# Mutations in a minibinder against a Parapedobacter DUF4783 protein

The binder covered a patch of β-strands and adjoining loops on a DUF4783 domain-containing protein from Parapedobacter, a surface that mixed hydrophobic, polar and charged side chains. All structures and binding outcomes here came from computation, not experiment.

Target sequence: MEVKVKRVIKKAGVTITMCFLVIATLAHSNDVIDDIASCIRSANTKELSKYFSSTVSMTLMNDEGIYSRVQAEIILRDFFSKNTPTNVKVAHRLDSNPNFRYVVLNLETSKDAYRVSYKLTHNDNSFQVTEFRVEPIY

Starting binder, 64 residues with two helices: SEEGEREIRRRIREAQLDPLWAVILAVGKRLSEQQAAGQPEEAAATSEKLDYLLRRYHKIGAQP

A model of the two together, with the target as the first chain:
């Protein structure tokens, strides 16, 4: 009885450890720009919206507006439902300034290719997305 | 063909965008240095130039 319980506990412990290593490896990211690219690649708008300021200036092709974080999440969820991401690449970054960063991504989707641009602004001890643009690549 | 023409225009846009980004990086670095050196008038002028270059980047990138 006791020997069988110890064997099961050891196997469970090894399994849990291996899962944690895999999770830690998959969650390994060296900066916020890579994290945002990953959220976009997976169409994870819930996680993506956590990087947004409480209000964000959004431009989707010809439609420009100022939206709450929740509104921006809904808008991007609808966009990704119609344009499923297949590949994301960080094309350019401007990160020499301690107060802001500007990033350009190339986004390939099931429908079209897009250029995504966003601005991070340092607010309340964190960088938050204050501007987010999606424009077609013709 | 239309596909070939679209690819040529895309390559021309990318050829314009890469050197423009190099200028953006240089101006962005200058802005950071001016702010660190306490040069607010110079930093304001450099910030306006950076805003102009970013707008130009978007304008070129949005061409059909």
């Amino acid at each position: 009885m006791e020997v069988k319980v110890k064997r099961v506990i050891k196997k469970a412990g090894v399994t849990i450890t291996m899962c944690f290593l895999v999770i830690a490896t998959l969650a390994h990211s060296n900066d916020v720009i890579d994290d945002i690219a990953s959220c976009i690649r997976s169409a994870n708008t819930k996680e993506l919206s956590k990087y947004f300021s409480s209000t964000v200036s959004m431009t989707l092709m010809n439609d420009e507006g100022i939206y709450s974080r929740v509104q921006a999440e809904i808008i991007l969820r609808d966009f990704f439902s119609k344009n499923t991401p297949t590949n994301v690449k960080v094309a350019h970054r401007l990160d020499s300034n301690p107060n802001f960063r500007y990033v350009v991504l190339n986004l390939e989707t099931s429908k079209d290719a897009y250029r995504v641009s966003y601005k991070l602004t340092h607010n309340d001890n964190s960088f938050q997305v204050t501007e987010f643009r999606v424009e077609p690549i013709y | 063909s239309e596909e070939g023409e679209r690819e040529i225009r895309r390559r021309i846009r990318e050829a314009q965008l890469d050197p423009l980004w190099a200028v953006i990086l240089a101006v962005g670095k200058r802005l950071s240095e001016q702010q660190a050196a306490g040069q607010p008038e110079e930093a304001a002028a450099t910030s306006e130039k950076l805003d102009y270059l970013l707008r130009r980047y978007h304008k070129i990138g949005a061409q059909p």

Binder helix 1 ran past target Tyr138, Leu94 and the Asp95–Asn99 loop, while helix 2 met target His92, Tyr102, Arg115 and Arg133. Below, residues numbered up to 64 are the binder's, and those from 92 upward are the target's. Each variant was made from, and compared with, the parent, meaning the best design at that point.

## 1. Q63W

With Q63W, the predicted association with the target deteriorated. Gln63, in the binder's tail, had only grazed target Tyr138. Tryptophan packed against that ring, but binder Pro64 lost its own contact there, so the larger side chain may have displaced a more useful partner. The parent was kept.

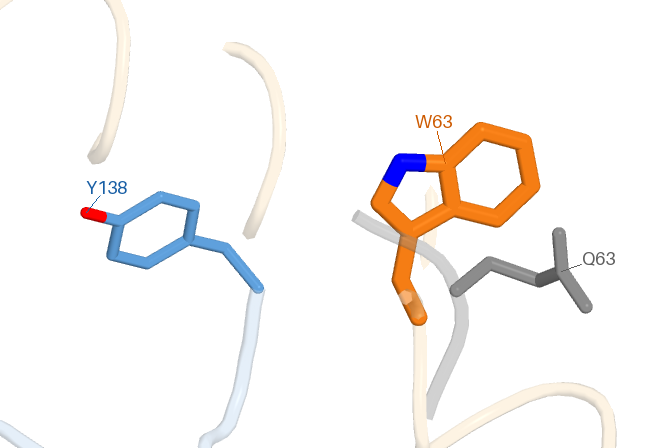
Q63W beside target Tyr138, with the old side chain in gray, the new one in orange and the target in blue. Only one of the repeated predictions is pictured each time, with dashes for its possible hydrogen bonds; the text counts only contacts that most of the models share.

## 2. R6Y+S32L

Grafting R6Y+S32L onto the parent greatly loosened its modelled grip. Arg6 had rested on target Tyr138, and Ser32 had hydrogen-bonded to the backbone of target Ser96. The variant could not be placed reliably on the target, leaving no new contacts to interpret, and both mutations were dropped.

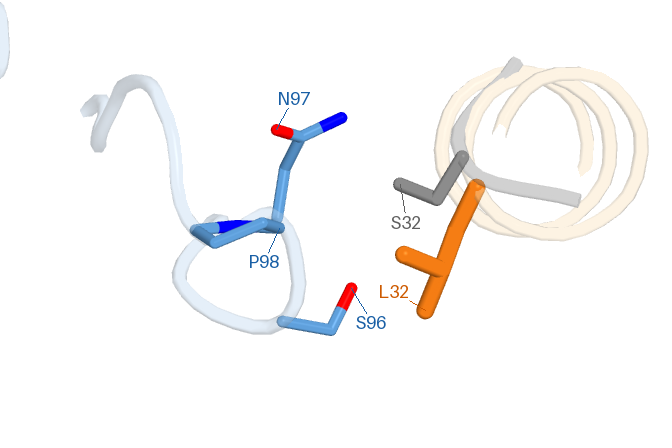
S32L with target Ser96, Asn97 and Pro98.

## 3. G28E

After G28E, the binder was predicted to hold on more tightly than the parent. Gly28, in helix 1, had bonded to target Ser96 through its backbone. Glutamate lay against target Leu94 and hydrogen-bonded to both the backbone and side chain of Ser96. Its methylenes and carboxylate probably suited this boundary between a hydrophobic patch and a polar loop.

Binder Ile24 also gained contact with Leu94, while Leu50 left it and Ser32 lost its bond to Ser96. This variant became the parent.

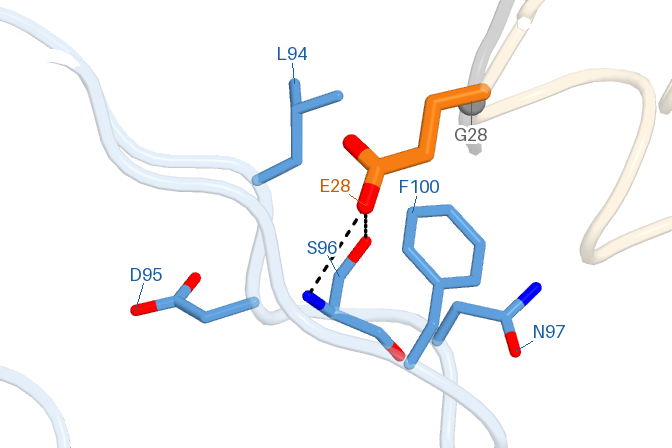
G28E with target Leu94, Asp95, Ser96, Asn97 and Phe100.

## 4. L25K+H58I

The computed effect of L25K+H58I was stronger binding. Leu25 had packed against target Leu94, which lysine only brushed. In helix 2, His58 had hydrogen-bonded to target Tyr102 and Glu135 and leaned on Tyr102 and Arg133, whereas isoleucine simply rested against Glu135. These sparser contacts did not explain the gain, and neither mutation could be credited alone. Both were carried forward.

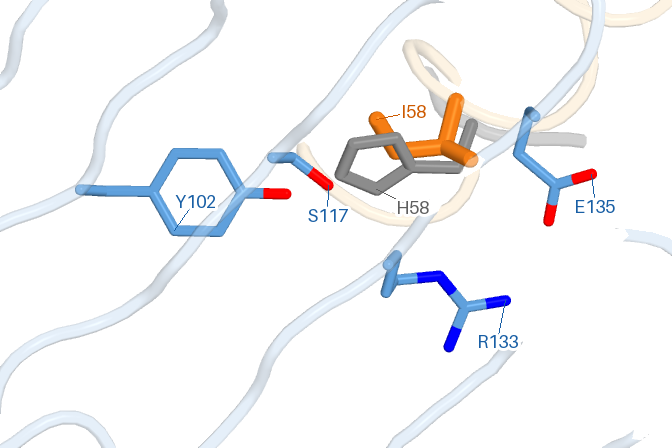
H58I with target Tyr102, Ser117, Arg133 and Glu135.

## 5. D51N

The D51N variant was predicted to bind about as well as the parent. Aspartate and asparagine both made only glancing contact with target Lys119, suggesting that the charge mattered little here. A salt bridge appeared between binder Glu14 and target Arg115 without evident benefit, and the mutation was not kept.

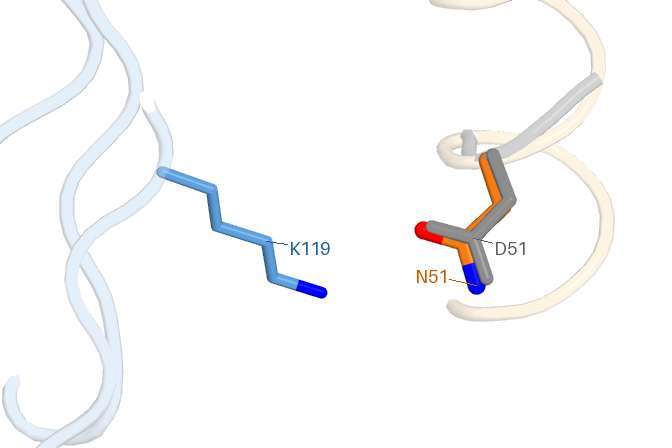
D51N with target Lys119.

## 6. E28G

With E28G, the modelled association deteriorated sharply. Returning to glycine removed the hydrogen bond to target Ser96 and nearly all of this position's contact with Leu94. Binder Trp21 and Ile24 also came off Leu94, although Leu50 returned to it, and binder Arg55 approached the like-charged target Arg133. Glu28, which stayed, therefore seemed to help seat its neighbors as well.

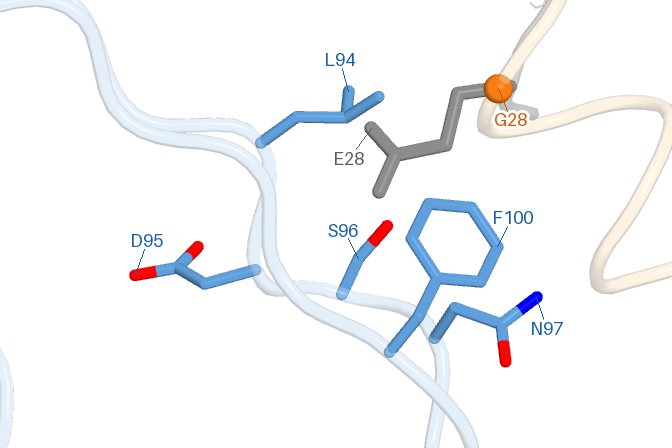
E28G with target Leu94, Asp95, Ser96, Asn97 and Phe100.

## 7. R10K+A62P

Adding R10K+A62P to the parent loosened its predicted grip by a wide margin. Lys10 lost the faint contact that arginine had with target Tyr138. Ala62 had sat against target Glu135, while proline only skimmed Pro136 and Tyr138.

Hydrogen bonds from binder Arg13 to Tyr138 and from Gly61 to target Arg115 disappeared, and a new salt bridge between Asp51 and target Lys119 did not compensate. Proline may have distorted the end of helix 2, though it was not tested alone. The parent stood.

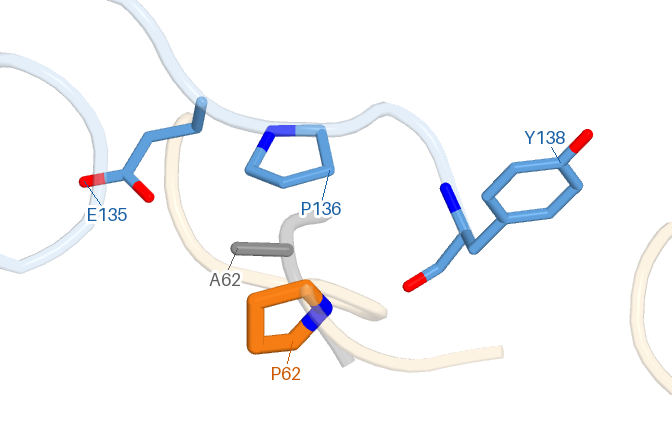
A62P with target Glu135, Pro136 and Tyr138.

## 8. S32T+T46S

After S32T+T46S, the binder was expected to hold the target more tightly. Thr32 preserved serine's hydrogen bond to target Asn97, and position 46 had no lasting target contact before or after. Binder Glu28 gained a bond to the backbone of target Asp95, perhaps through a small shift against the loop. Which mutation was responsible remained unclear, and both entered the parent.

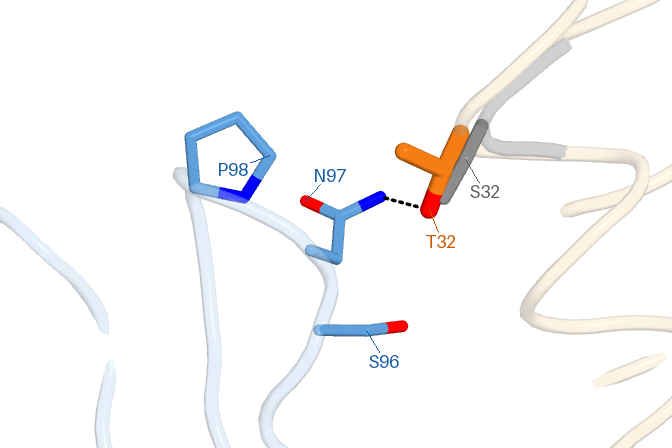
S32T with target Ser96, Asn97 and Pro98.

## 9. A62T

The predicted effect of A62T was weaker binding. Threonine met target Glu135 as alanine had, but binder Ile58 lost its packing on target Arg133, and Gly61 its backbone bond to Arg115. A β-branched residue may have crowded this helix end, outweighing a new bond from binder Gln35 to target Asn99. Alanine was retained.

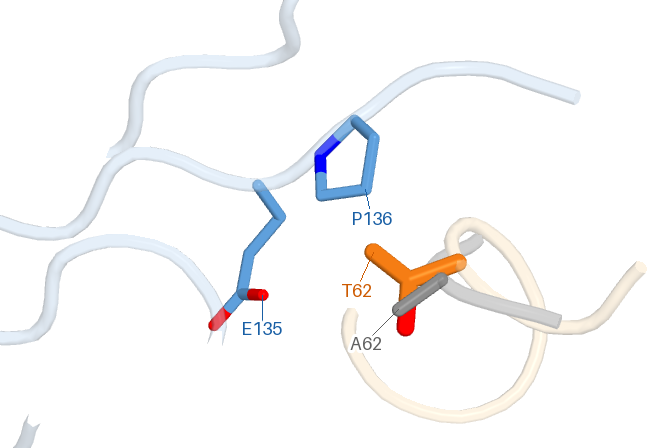
A62T with target Glu135 and Pro136.

## 10. K25Y+T32M

As for K25Y+T32M, it bound worse than the parent in the model. Tyr25, like lysine, hardly reached target Leu94. Met32 replaced threonine's hydrogen bond with packing against target Ser96 and Asn97, and binder Glu28 lost its bonds to Asp95 and Ser96. The longer, nonpolar methionine plausibly disturbed that polar network. Neither mutation was kept.

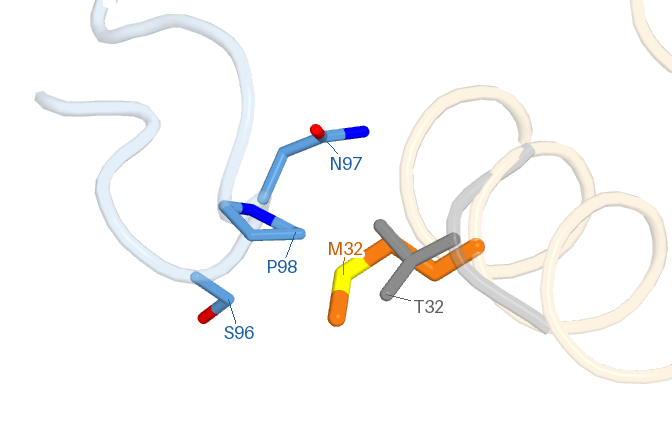
T32M with target Ser96, Asn97 and Pro98.

## 11. K49Q

With K49Q, the computed association held about level. Neither side chain at this helix 2 position engaged the target consistently. Binder Glu28 lost its bond to the backbone of target Asp95, suggesting that this bond alone was not decisive. The parent was unchanged.

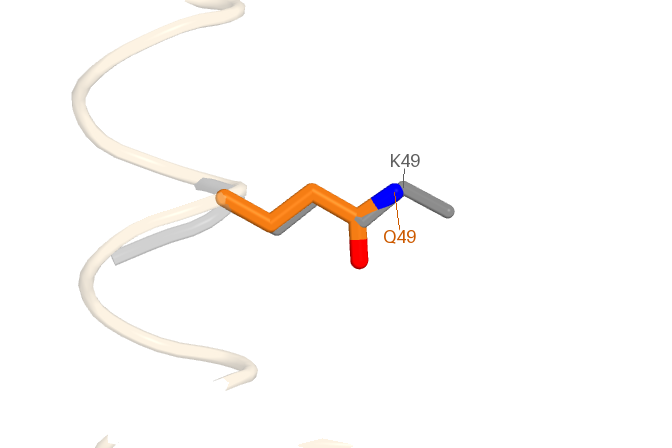
K49Q, with no target residue near enough to be drawn.

## 12. L17Y+Q35Y

Grafting L17Y+Q35Y onto the parent left its predicted grip far looser. Tyr17 packed against and hydrogen-bonded to target Arg115, which leucine had scarcely touched. Further along helix 1, Tyr35 traded glutamine's hydrogen bond to target Asn97 for packing.

Binder Trp21 lost target Arg93, and the Gly61 backbone switched its bond from Arg115 to Tyr138. Although new contacts formed, the bulky rings may have shifted the binder out of a better fit. The variant was discarded.

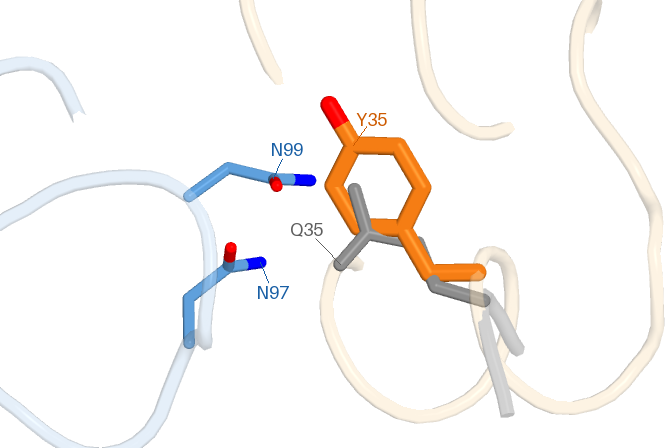
Q35Y with target Asn97 and Asn99.

## 13. W21L+I24W

After W21L+I24W, the binder was predicted to hold on much more loosely. Trp21 had spanned target His92, Arg93, Leu94 and Val104, with Ile24 beside it on Leu94. No dependable bound arrangement emerged for the variant. Leucine was perhaps too small to cover that patch, or tryptophan too large a turn further along the helix. Both original residues stayed.

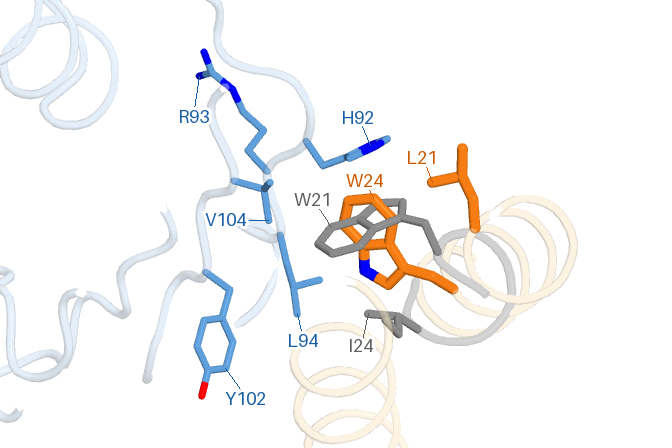
W21L+I24W with target His92, Arg93, Leu94, Tyr102 and Val104.

## 14. E28M+A62S

The expected effect of E28M+A62S was weaker binding. Met28 lay against target Leu94, Asn97 and Phe100 but made none of glutamate's hydrogen bonds to Asp95, Ser96 and Asn97. Ser62 exchanged alanine's packing on target Glu135 for marginal contacts. Packing alone seemed insufficient at position 28, although serine could have shared the blame. The pair was dropped.

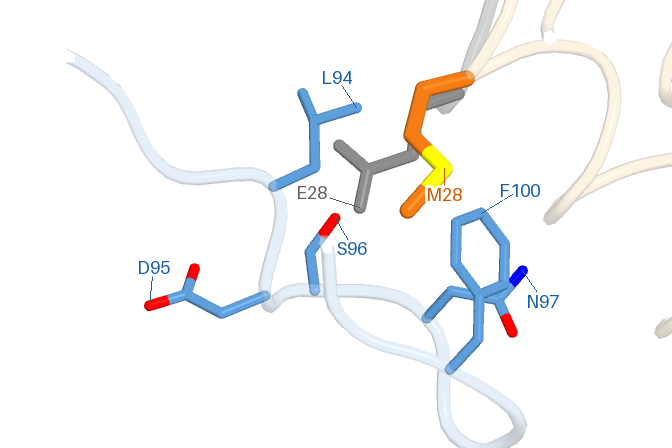
E28M with target Leu94, Asp95, Ser96, Asn97 and Phe100.

## 15. I58F+A62P

The I58F+A62P variant was computed to bind far worse. Phe58 reached target Tyr102, Arg115 and Ser117 as well as isoleucine's partner, Arg133. However, Pro62 gave up the packing on target Glu135, and binder Pro64 came off Tyr138. Proline may again have disrupted the helix end, leaving phenylalanine's own effect unknown. The parent remained.

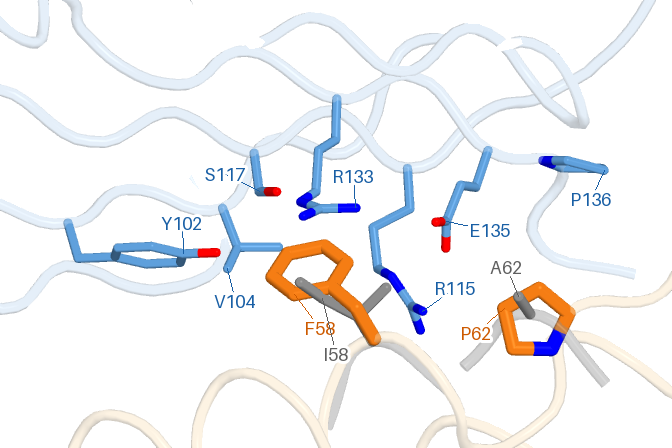
I58F+A62P with target Tyr102, Arg115, Ser117, Arg133, Glu135 and their neighbors.

## 16. I24L+D51K

With I24L+D51K, the predicted association worsened. Leu24 only brushed target Leu94, where isoleucine had packed, and Lys51 lost aspartate's faint contact with target Lys119. Binder Lys25 gained packing on Leu94, and Glu28 on Ser96, but Ala62 left Glu135. A poorer shape at position 24 or repulsion between Lys51 and Lys119 could have contributed. Neither mutation was adopted.

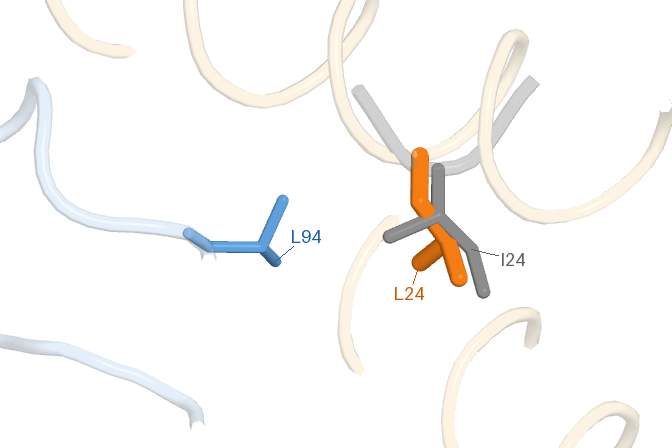
I24L with target Leu94.

## 17. I8R

Introducing I8R left the parent's modelled grip essentially unchanged. Neither isoleucine nor arginine at this helix 1 position made a persistent target contact, which probably explained the tolerance. The parent was kept.

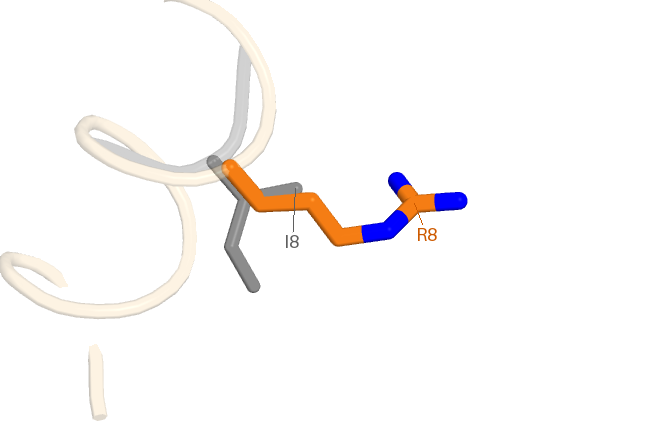
I8R, with no target residue within drawing range.

## The final design and what the target wants

The best design was variant 8, carrying L25K+G28E+S32T+T46S+H58I. It had a confidently modelled interface and was predicted to bind far better than the starting binder.

Final sequence: SEEGEREIRRRIREAQLDPLWAVIKAVEKRLTEQQAAGQPEEAAASSEKLDYLLRRYIKIGAQP

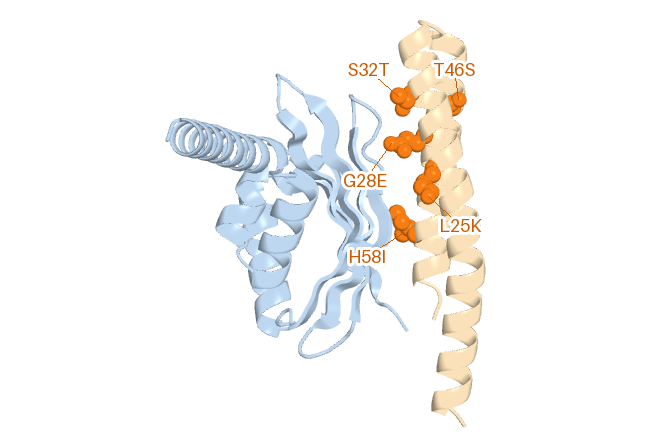
The final complex, with the target in pale blue, the binder in pale orange and the side chains that differ from the start as orange spheres.

The predictions favored hydrophobic cover over the target's strands: a broad aromatic at binder position 21, isoleucine at 24, and Leu31, Leu50, Leu54 and Tyr57 alongside, though those four were never varied. Against the target's Asp95–Asn97 stretch they favored hydrogen-bonding side chains. Glutamate at 28 had the clearest support, accompanied by a small hydroxyl residue at 32 and glutamine at 35.

Near target Arg115, Arg133 and Glu135, the preferred design had isoleucine at 58, a backbone hydrogen bond from Gly61 and a compact alanine at 62, while binder Arg6, Arg13 and Pro64 engaged target Tyr138. The predictions disfavored glycine at 28 and threonine at 62. On the less certain evidence of paired mutations, they also argued against proline at 62, moving the tryptophan from 21 to 24, and replacing the loop-facing hydrogen bonds with bulk.